# Shaping a nanobody against the toxin ParE1/3/4

Target, toxin ParE1/3/4 from Enterobacterales: MGTFTLTDDAKEDLKEVKAYSLQHWNSAITRVYLQGMRNTMQIVADNDMGIDISAETWPGILCWPYERHSFFFVRVKGVIQVIGILHQSRLPKVLLKRRPA

Starting nanobody: QVQLQESGGGLVQAGGSLRLSCAASGRTDGIRNMGWYRQAPGKEREFVATISRGLRAYYADSVKGRFTISRDNAKNTVYLQMNSLKPEDTAVYYCAAIAPIYGSGGRPFFGARQYWGQGTQVTVSS

Computed backbone of the complex, before any changes:
Amino acid sequence: MGTFTLTDDAKEDLKEVKAYSLQHWNSAITRVYLQGMRNTMQIVADNDMGIDISAETWPGILCWPYERHSFFFVRVKGVIQVIGILHQSRLPKVLLKRRPA
Amino acid sequence: QVQLQESGGGLVQAGGSLRLSCAASGRTDGIRNMGWYRQAPGKEREFVATISRGLRAYYADSVKGRFTISRDNAKNTVYLQMNSLKPEDTAVYYCAAIAPIYGSGGRPFFGARQYWGQGTQVTVSS
């Protein structure tokens, strides 16, 4: 059973990752990459894992890498909500527009 | 850059034990988590264990109670004690380390990267 969810913004980020991967590789490579990312999110969700990046964003934001990307999330009672998936060349401050009220 | 060097792999009979070590070198001051993954022939690399800088350890279900991860922060070294080994544990074991990515001058933050070692073979015979 999955213990993670993606916001609408994170779902859009995932579509961009998929599109980029299909453009530069093939469907088989893309499927493995995306499956690996989901597996990593599951591991992070099942454990108390995450790098605290509150200093760069806002309180409670955590980060974990997968290959060429990092995913960004908040954790409440063992459930993570992924709010962004960024290529490691991009600044996480683009996430500031996604800060919940 | 972070370089990782594993050691301690080998051949062991089922029920036996091995201890893996991995030393980090290079830009080690930023390392947050260190851990172990493994990859059996024809399978995808899978998570085994990770340990934070604060020494909190997490394990895959398949190894809980049999494997123990530990870390010496002063030596930038992570260890994996593998007990009660099974043939299913046969794989190449990779050391991993997670560190933040920063731009020039130590800012701005770009995310985190996982660095990998070259791997060490563990073979468990029945």

The site included a target loop from Asn47 to Ile53, strand residues around Trp64, Pro65 and Ser70, and the stretch from Gln88 to Pro92. The binder met it mostly through its variable loops, CDR1, CDR2 and CDR3. Numbering is sequential along each chain and follows no antibody scheme.

All structures and binding effects here were computed, and none was measured experimentally.

## Round 1

Thr50Ile and Phe110Asn were applied to the starting binder. Thr50, in CDR2, had rested on target Met49, and Phe110, in CDR3, on target Ser89, Arg90 and Leu91.

Following these substitutions, the binder was predicted to bind far more weakly. It could not be placed reliably on the target, so its contacts were unknown. Trading a broad aromatic ring for a small amide may have cost packing, though Thr50Ile could also have been responsible.

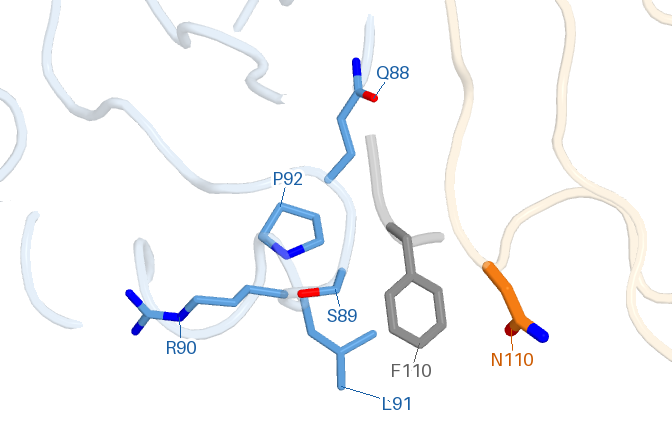
Phe110Asn, laid onto the earlier pose beside target Gln88 to Pro92, with the old side chain gray, the new one orange and target residues blue. In every panel, a dashed line is a polar contact in that particular model; the text follows the consensus of the predictions, so the two can differ.

## Round 2

Arg32Tyr changed a CDR1 residue lying against target Ile51. Ile98Asn changed a CDR3 residue nestled against target Ile51, Trp64 and Pro65.

Predicted affinity diminished sharply versus the running best, still the starting design. No dependable pose emerged. A polar amide plausibly suited that hydrophobic patch poorly, since burying it sacrifices hydrogen bonds to water.

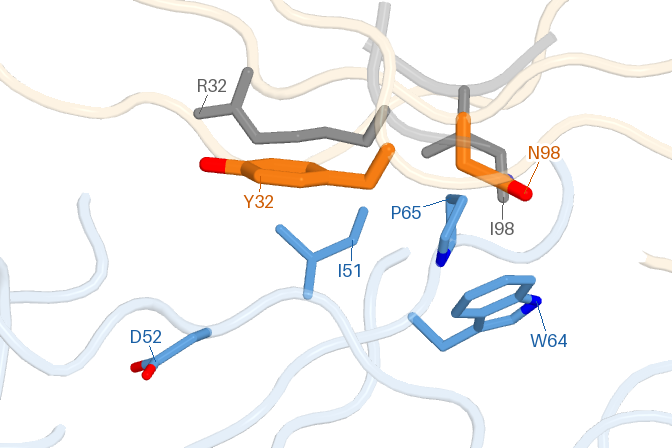
Ile98Asn and Arg32Tyr with target Ile51, Asp52, Trp64 and Pro65.

## Round 3

Arg56Lys altered the CDR2 residue that formed a salt bridge with target Asp48, while Gln114Asp altered a CDR3 residue that grazed target Pro65.

As for this pair, the binder ended up binding much worse in the model. Its placement was uncertain, and the earlier contacts did not explain the drop: lysine kept the positive charge, and Gln114 had been peripheral.

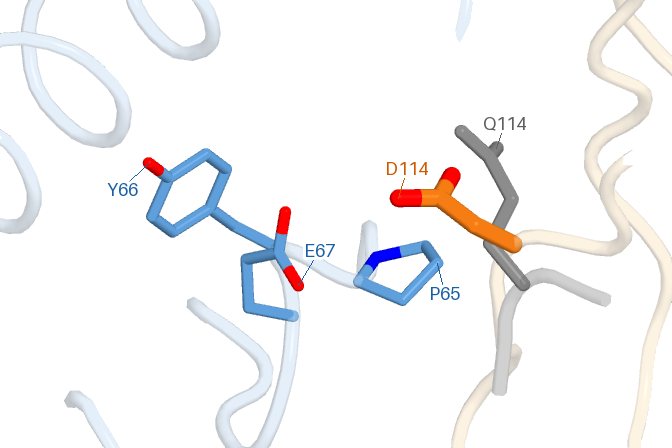
Gln114Asp near target Pro65, Tyr66 and Glu67.

## Round 4

Arg56Ser removed the charge facing target Asp48. Phe109Gly removed a CDR3 ring that lay against target Ile53, Glu56 and Pro92.

Applied to the running best, the pair was predicted to disfavor binding, and it gave no trustworthy pose. Glycine offers no side chain and loosens loops, so it was a reasonable suspect, although its effect was not isolated.

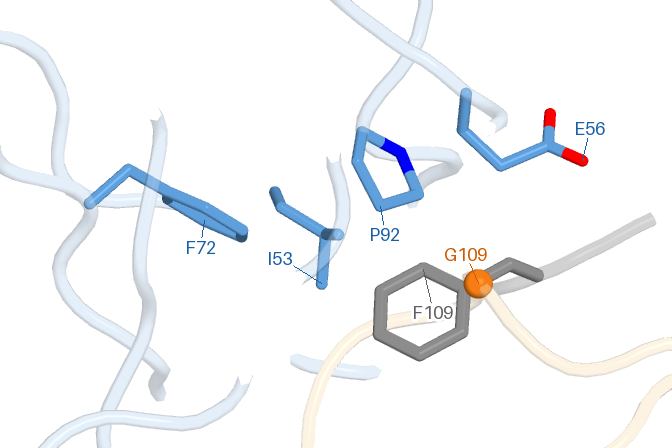
Phe109Gly among target Ile53, Glu56, Phe72 and Pro92.

## Round 5

Arg32Asn shortened the side chain on target Ile51, and Pro108Leu replaced a CDR3 proline that only brushed target Leu91.

After these substitutions, computed affinity was lower. Both new residues kept the old contacts, but binder Phe47, Thr50 and Tyr58 lost their packing on target Ile43, Met49 and Asp48, respectively. This suggested a shift in how the whole binder sat.

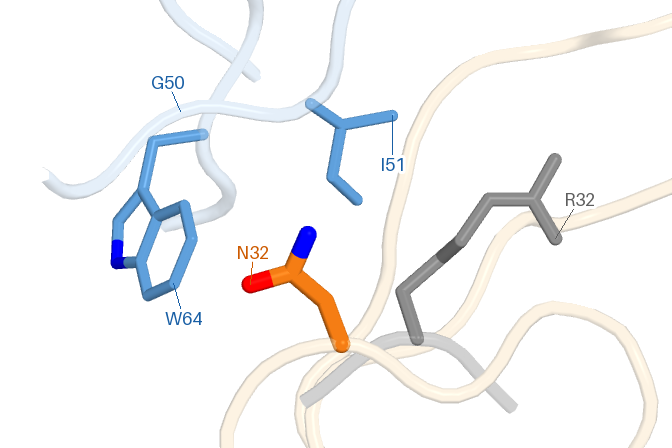
Arg32Asn beside target Gly50, Ile51 and Trp64.

## Round 6

Asn33Met replaced a CDR1 residue touching target Trp64. Arg113Val replaced a CDR3 residue in marginal contact with target Pro65 and Gln88.

Following this pair, the binder was expected to bind far more weakly, and the starting design remained the running best. Without a credible pose, the contacts offered no explanation.

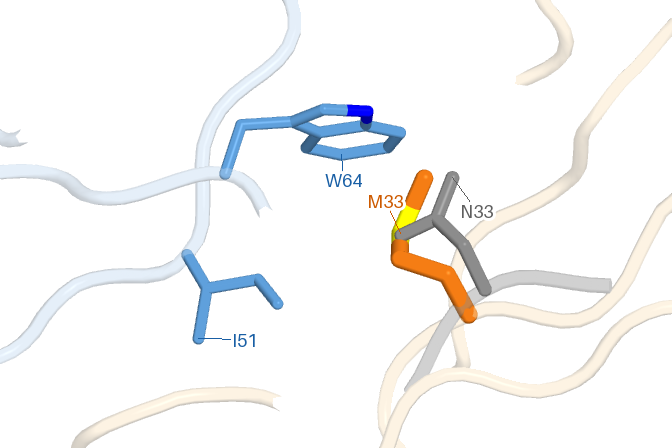
Asn33Met next to target Ile51 and Trp64.

## Round 7

Tyr58Asp replaced a CDR2 residue that covered target Asn47, Asp48 and Met49 and hydrogen-bonded to the Asp48 backbone. Ile98Val trimmed the side chain on target Ile51, Trp64 and Pro65.

Predicted affinity improved greatly, and this variant became the running best. Asp58 kept the Asn47 contact and the backbone bond, Val98 kept its predecessor's partners, and binder Arg113 gained a hydrogen bond to target Gln88. Valine, smaller yet still hydrophobic, may have fitted the patch more comfortably, but the credit belonged to the pair.

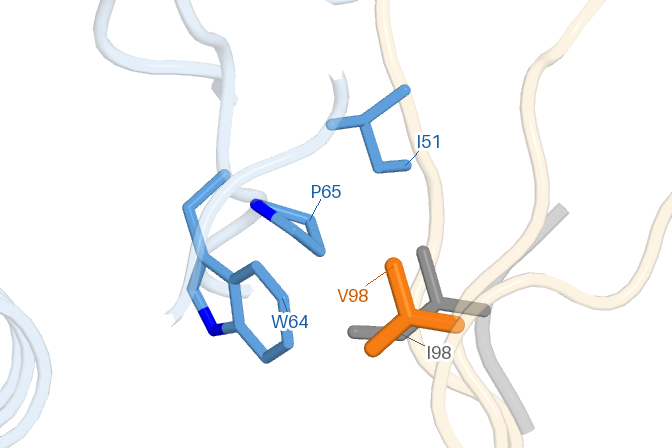
Ile98Val against target Ile51, Trp64 and Pro65.

## Round 8

Ile101Leu and Ala112Met both fell in CDR3. Ile101 had leaned on target Gln88, while Ala112 had touched target Pro65 and hydrogen-bonded through its backbone to target Ser70.

With these substitutions, the binder ended up with far worse predicted binding and no reliable placement. Methionine may have been too long for a spot where the binder's backbone ran so close to the target, though the leucine could have contributed.

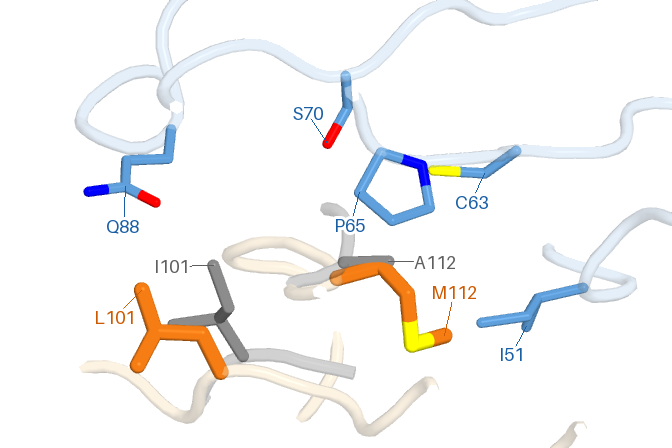
Ala112Met and Ile101Leu, laid onto the earlier pose, with target Ile51, Cys63, Pro65, Ser70 and Gln88.

## Round 9

Gly30Ser and Asn33Tyr changed CDR1. Gly30 had made no consistent contact with the target, and Asn33 had touched target Trp64.

Applied to the running best, the pair favored binding in the model and was carried forward. Ser30 still found no steady partner. Tyr33 kept Trp64, reached target Met49 and Gly50, and hydrogen-bonded to the Gly50 backbone. Tyrosine seemed the likelier contributor, as its ring can cover nonpolar surface while its hydroxyl meets an exposed backbone.

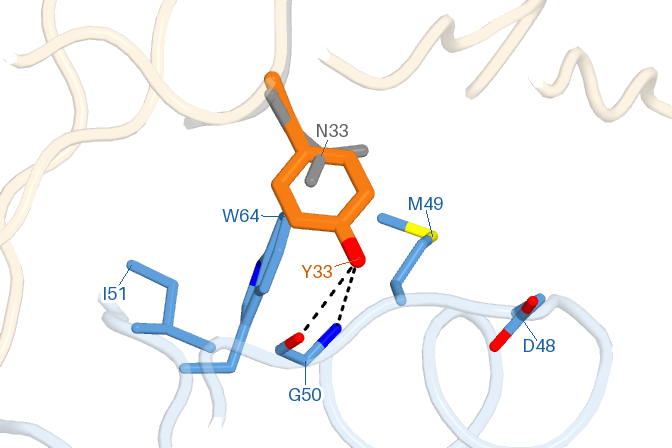
Asn33Tyr with target Asp48 to Ile51 and Trp64.

## Round 10

Tyr33Leu replaced the ring spanning target Met49, Gly50 and Trp64. Ala112Val enlarged the residue on target Pro65, whose backbone now bonded to target Ser70 and Gln88.

After these substitutions, predicted affinity was far lower, and the pose was unresolved. Leucine cannot supply tyrosine's side-chain hydrogen bond, which offered one possible reason, but this round alone could not separate the two changes.

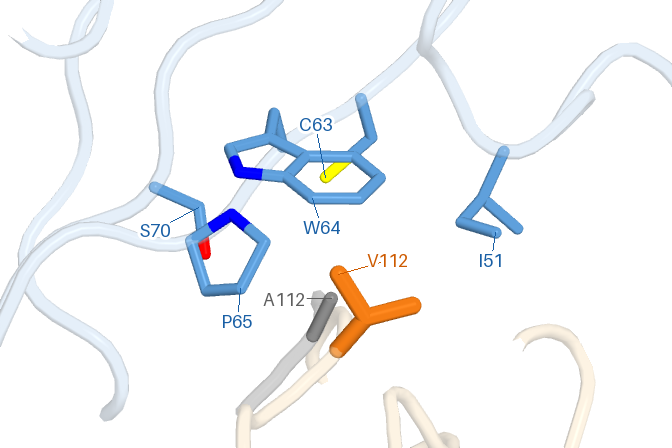
Ala112Val near target Ile51, Cys63, Trp64, Pro65 and Ser70.

## Round 11

Asp58Tyr restored the original residue where aspartate had touched target Asn47 and bonded to the Asp48 backbone. Pro108Gln replaced a proline that by now sat against target Leu91.

Following this pair, the binder was predicted to bind about as strongly as before, so the running best stood. Tyr58 kept the bond and regained packing on Asp48 and Met49, and Gln108 stayed on Leu91. However, binder Arg56 lost its packing and salt bridge with Asp48, and binder Phe47 left Asn47. Gains and losses may have cancelled.

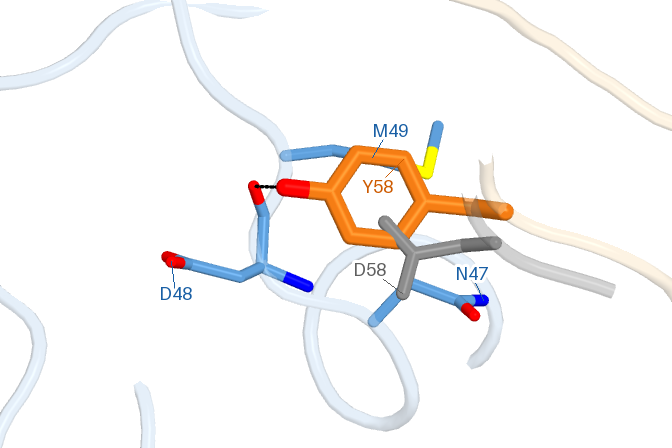
Asp58Tyr along target Asn47, Asp48 and Met49.

## Round 12

Asp58Asn removed the charge beside target Asn47 and Asp48, and Pro108Ala removed the ring on target Leu91.

Computed affinity was roughly retained, and the running best was unchanged. Asn58 touched Asn47 and Asp48 and preserved the backbone bond, while Ala108 only skimmed Leu91. Apparently neither the negative charge nor the proline was essential.

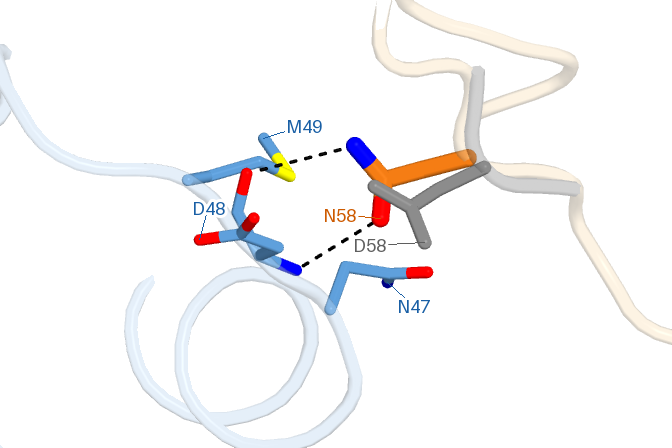
Asp58Asn beside target Asn47, Asp48 and Met49.

## Round 13

Gly111Ser altered a CDR3 residue in faint contact with target Cys63, Ser70 and Pro92. Ala112Val again replaced the alanine that touched target Pro65 and bonded to target Ser70 and Gln88.

As for this pair, the binder ended up binding about as well in the model, and neither substitution was kept. Ser111 grazed Gln88. Val112 pressed on target Ile51, Cys63 and Pro65 without the backbone bonds, and binder Ile101 left Gln88. Added hydrophobic contact may have offset these losses, which cast suspicion on Tyr33Leu in round 10.

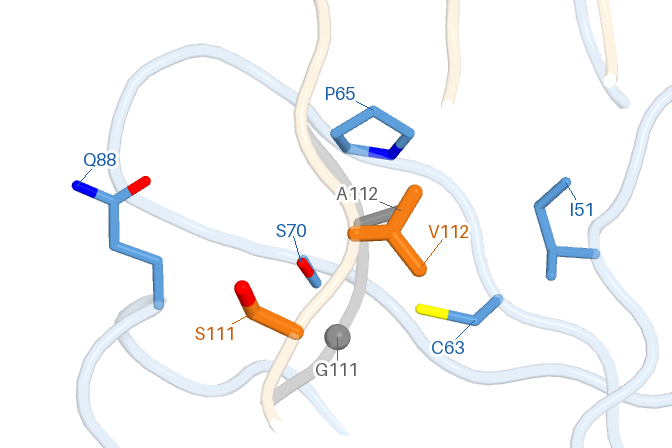
Ala112Val and Gly111Ser with target Ile51, Cys63, Pro65, Ser70 and Gln88.

## Round 14

Tyr33Leu again replaced the ring on target Met49, Gly50 and Trp64. It came with Tyr102Arg, at a CDR3 position that scarcely reached target Glu56.

Applied to the running best, the pair was predicted to disfavor binding heavily. Leu33 held only Trp64, losing the Gly50 bond, and Arg102 had no stable partner. Binder Phe109 left target Pro92, although binder Asp58 gained packing on target Asp48. Leucine had now accompanied two large drops, suggesting that tyrosine's reach to the target loop mattered.

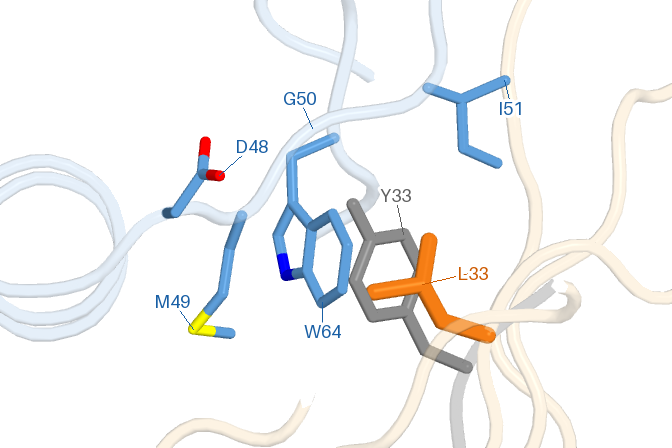
Tyr33Leu with target Asp48 to Ile51 and Trp64.

## Round 15

Arg32Ile replaced the arginine on target Ile51. Arg56Asn replaced the one that lay against target Asp48 in a salt bridge.

After these substitutions, modelled affinity was about the same, and the running best stayed. Ile32 still met Ile51, and Asn56 hydrogen-bonded to Asp48. Position 32 probably supplied packing more than charge, and a neutral partner seemed adequate for Asp48.

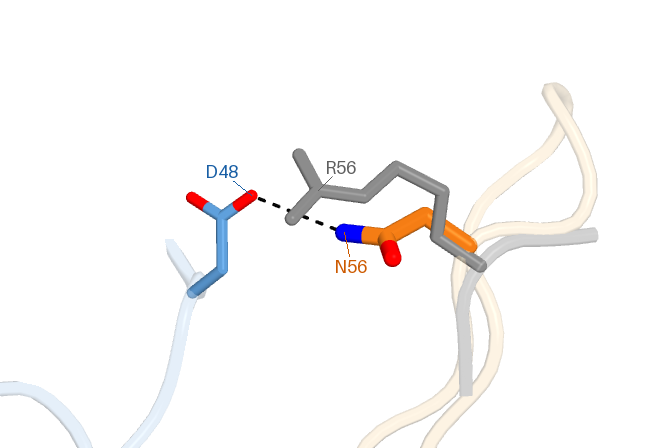
Arg56Asn facing target Asp48.

## Round 16

Asp58Leu replaced the residue touching target Asn47 and bonding to the Asp48 backbone. Phe110Val shrank the side chain on target Ser89 and Leu91.

Following this pair, the binder was predicted to bind more weakly. Leu58 touched Asp48 without a hydrogen bond, and Val110 made only glancing contacts. Binder Tyr33 left target Met49, and target Gln88 lost its packing with binder Ile101 and its bond with binder Ala112. New contacts, from binder Phe109 to target Phe72 and binder Arg113 to Gln88, apparently did not compensate. Either the missing bond at 58 or the missing ring at 110 could have caused the decline.

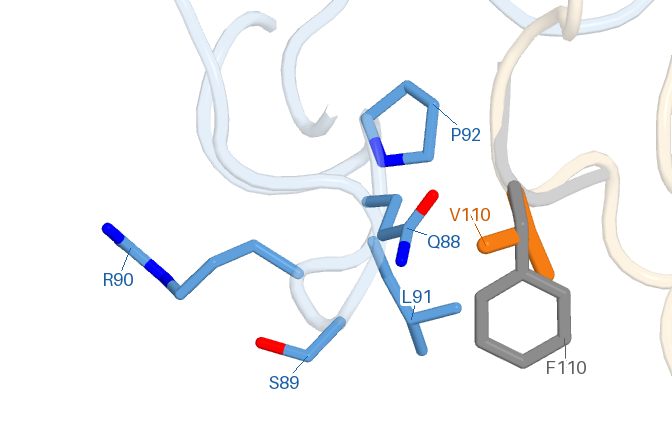
Phe110Val beside target Gln88 to Pro92.

## Round 17

Arg56Lys changed the salt-bridge partner of target Asp48. Asp58Tyr changed the nearby residue that touched target Asn47 and bonded to the Asp48 backbone.

Predicted affinity was approximately retained, leaving the running best in place. Lys56 had no persistent contact, while Tyr58 covered target Asn47 to Met49 and kept the backbone bond. Binder Phe110 gained target Arg90, and binder Phe47 lost Asn47. The salt bridge again looked dispensable, hinting that Gln114Asp had mattered in round 3, albeit in a different background.

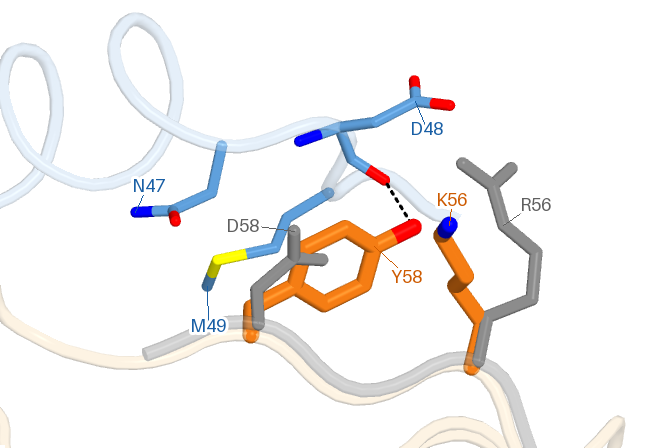
Asp58Tyr and Arg56Lys with target Asn47, Asp48 and Met49.

## The final design

The overall best came from round 9 and carried Gly30Ser, Asn33Tyr, Tyr58Asp and Ile98Val. It was predicted to bind far better than the starting design, with a confidently modelled interface.

Final nanobody: QVQLQESGGGLVQAGGSLRLSCAASGRTDSIRYMGWYRQAPGKEREFVATISRGLRADYADSVKGRFTISRDNAKNTVYLQMNSLKPEDTAVYYCAAVAPIYGSGGRPFFGARQYWGQGTQVTVSS

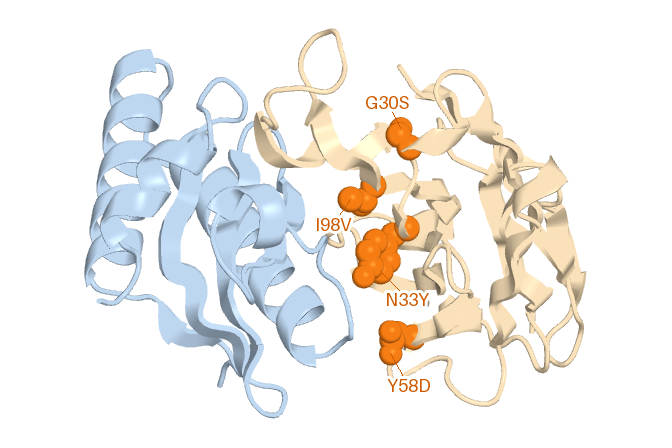
The final complex, with the target pale blue, the binder pale orange and side chains that differ from the start as orange spheres.

## What this target wants

Because substitutions came in pairs, preferences at single positions are inferences. On the target's Ile51, Trp64 and Pro65 patch, the predictions favored a compact hydrophobic residue at binder position 98, valine in the best design, and a small one at 112, either alanine or, alongside Ser111, valine. At 33 they favored tyrosine, which linked target Trp64 to the Gly50 backbone.

At binder position 58, they favored a side chain able to hydrogen-bond to the target's Asp48 backbone, and aspartate, asparagine and tyrosine all served. They also favored keeping the aromatic Phe109 and Phe110 against target Ile53, Pro92 and Leu91. Binder positions 32, 56 and 108 were more permissive, though only in some pairings.

The predictions argued against leucine at 33 or 58, a polar residue at 98, a long one at 112, and small replacements for either phenylalanine.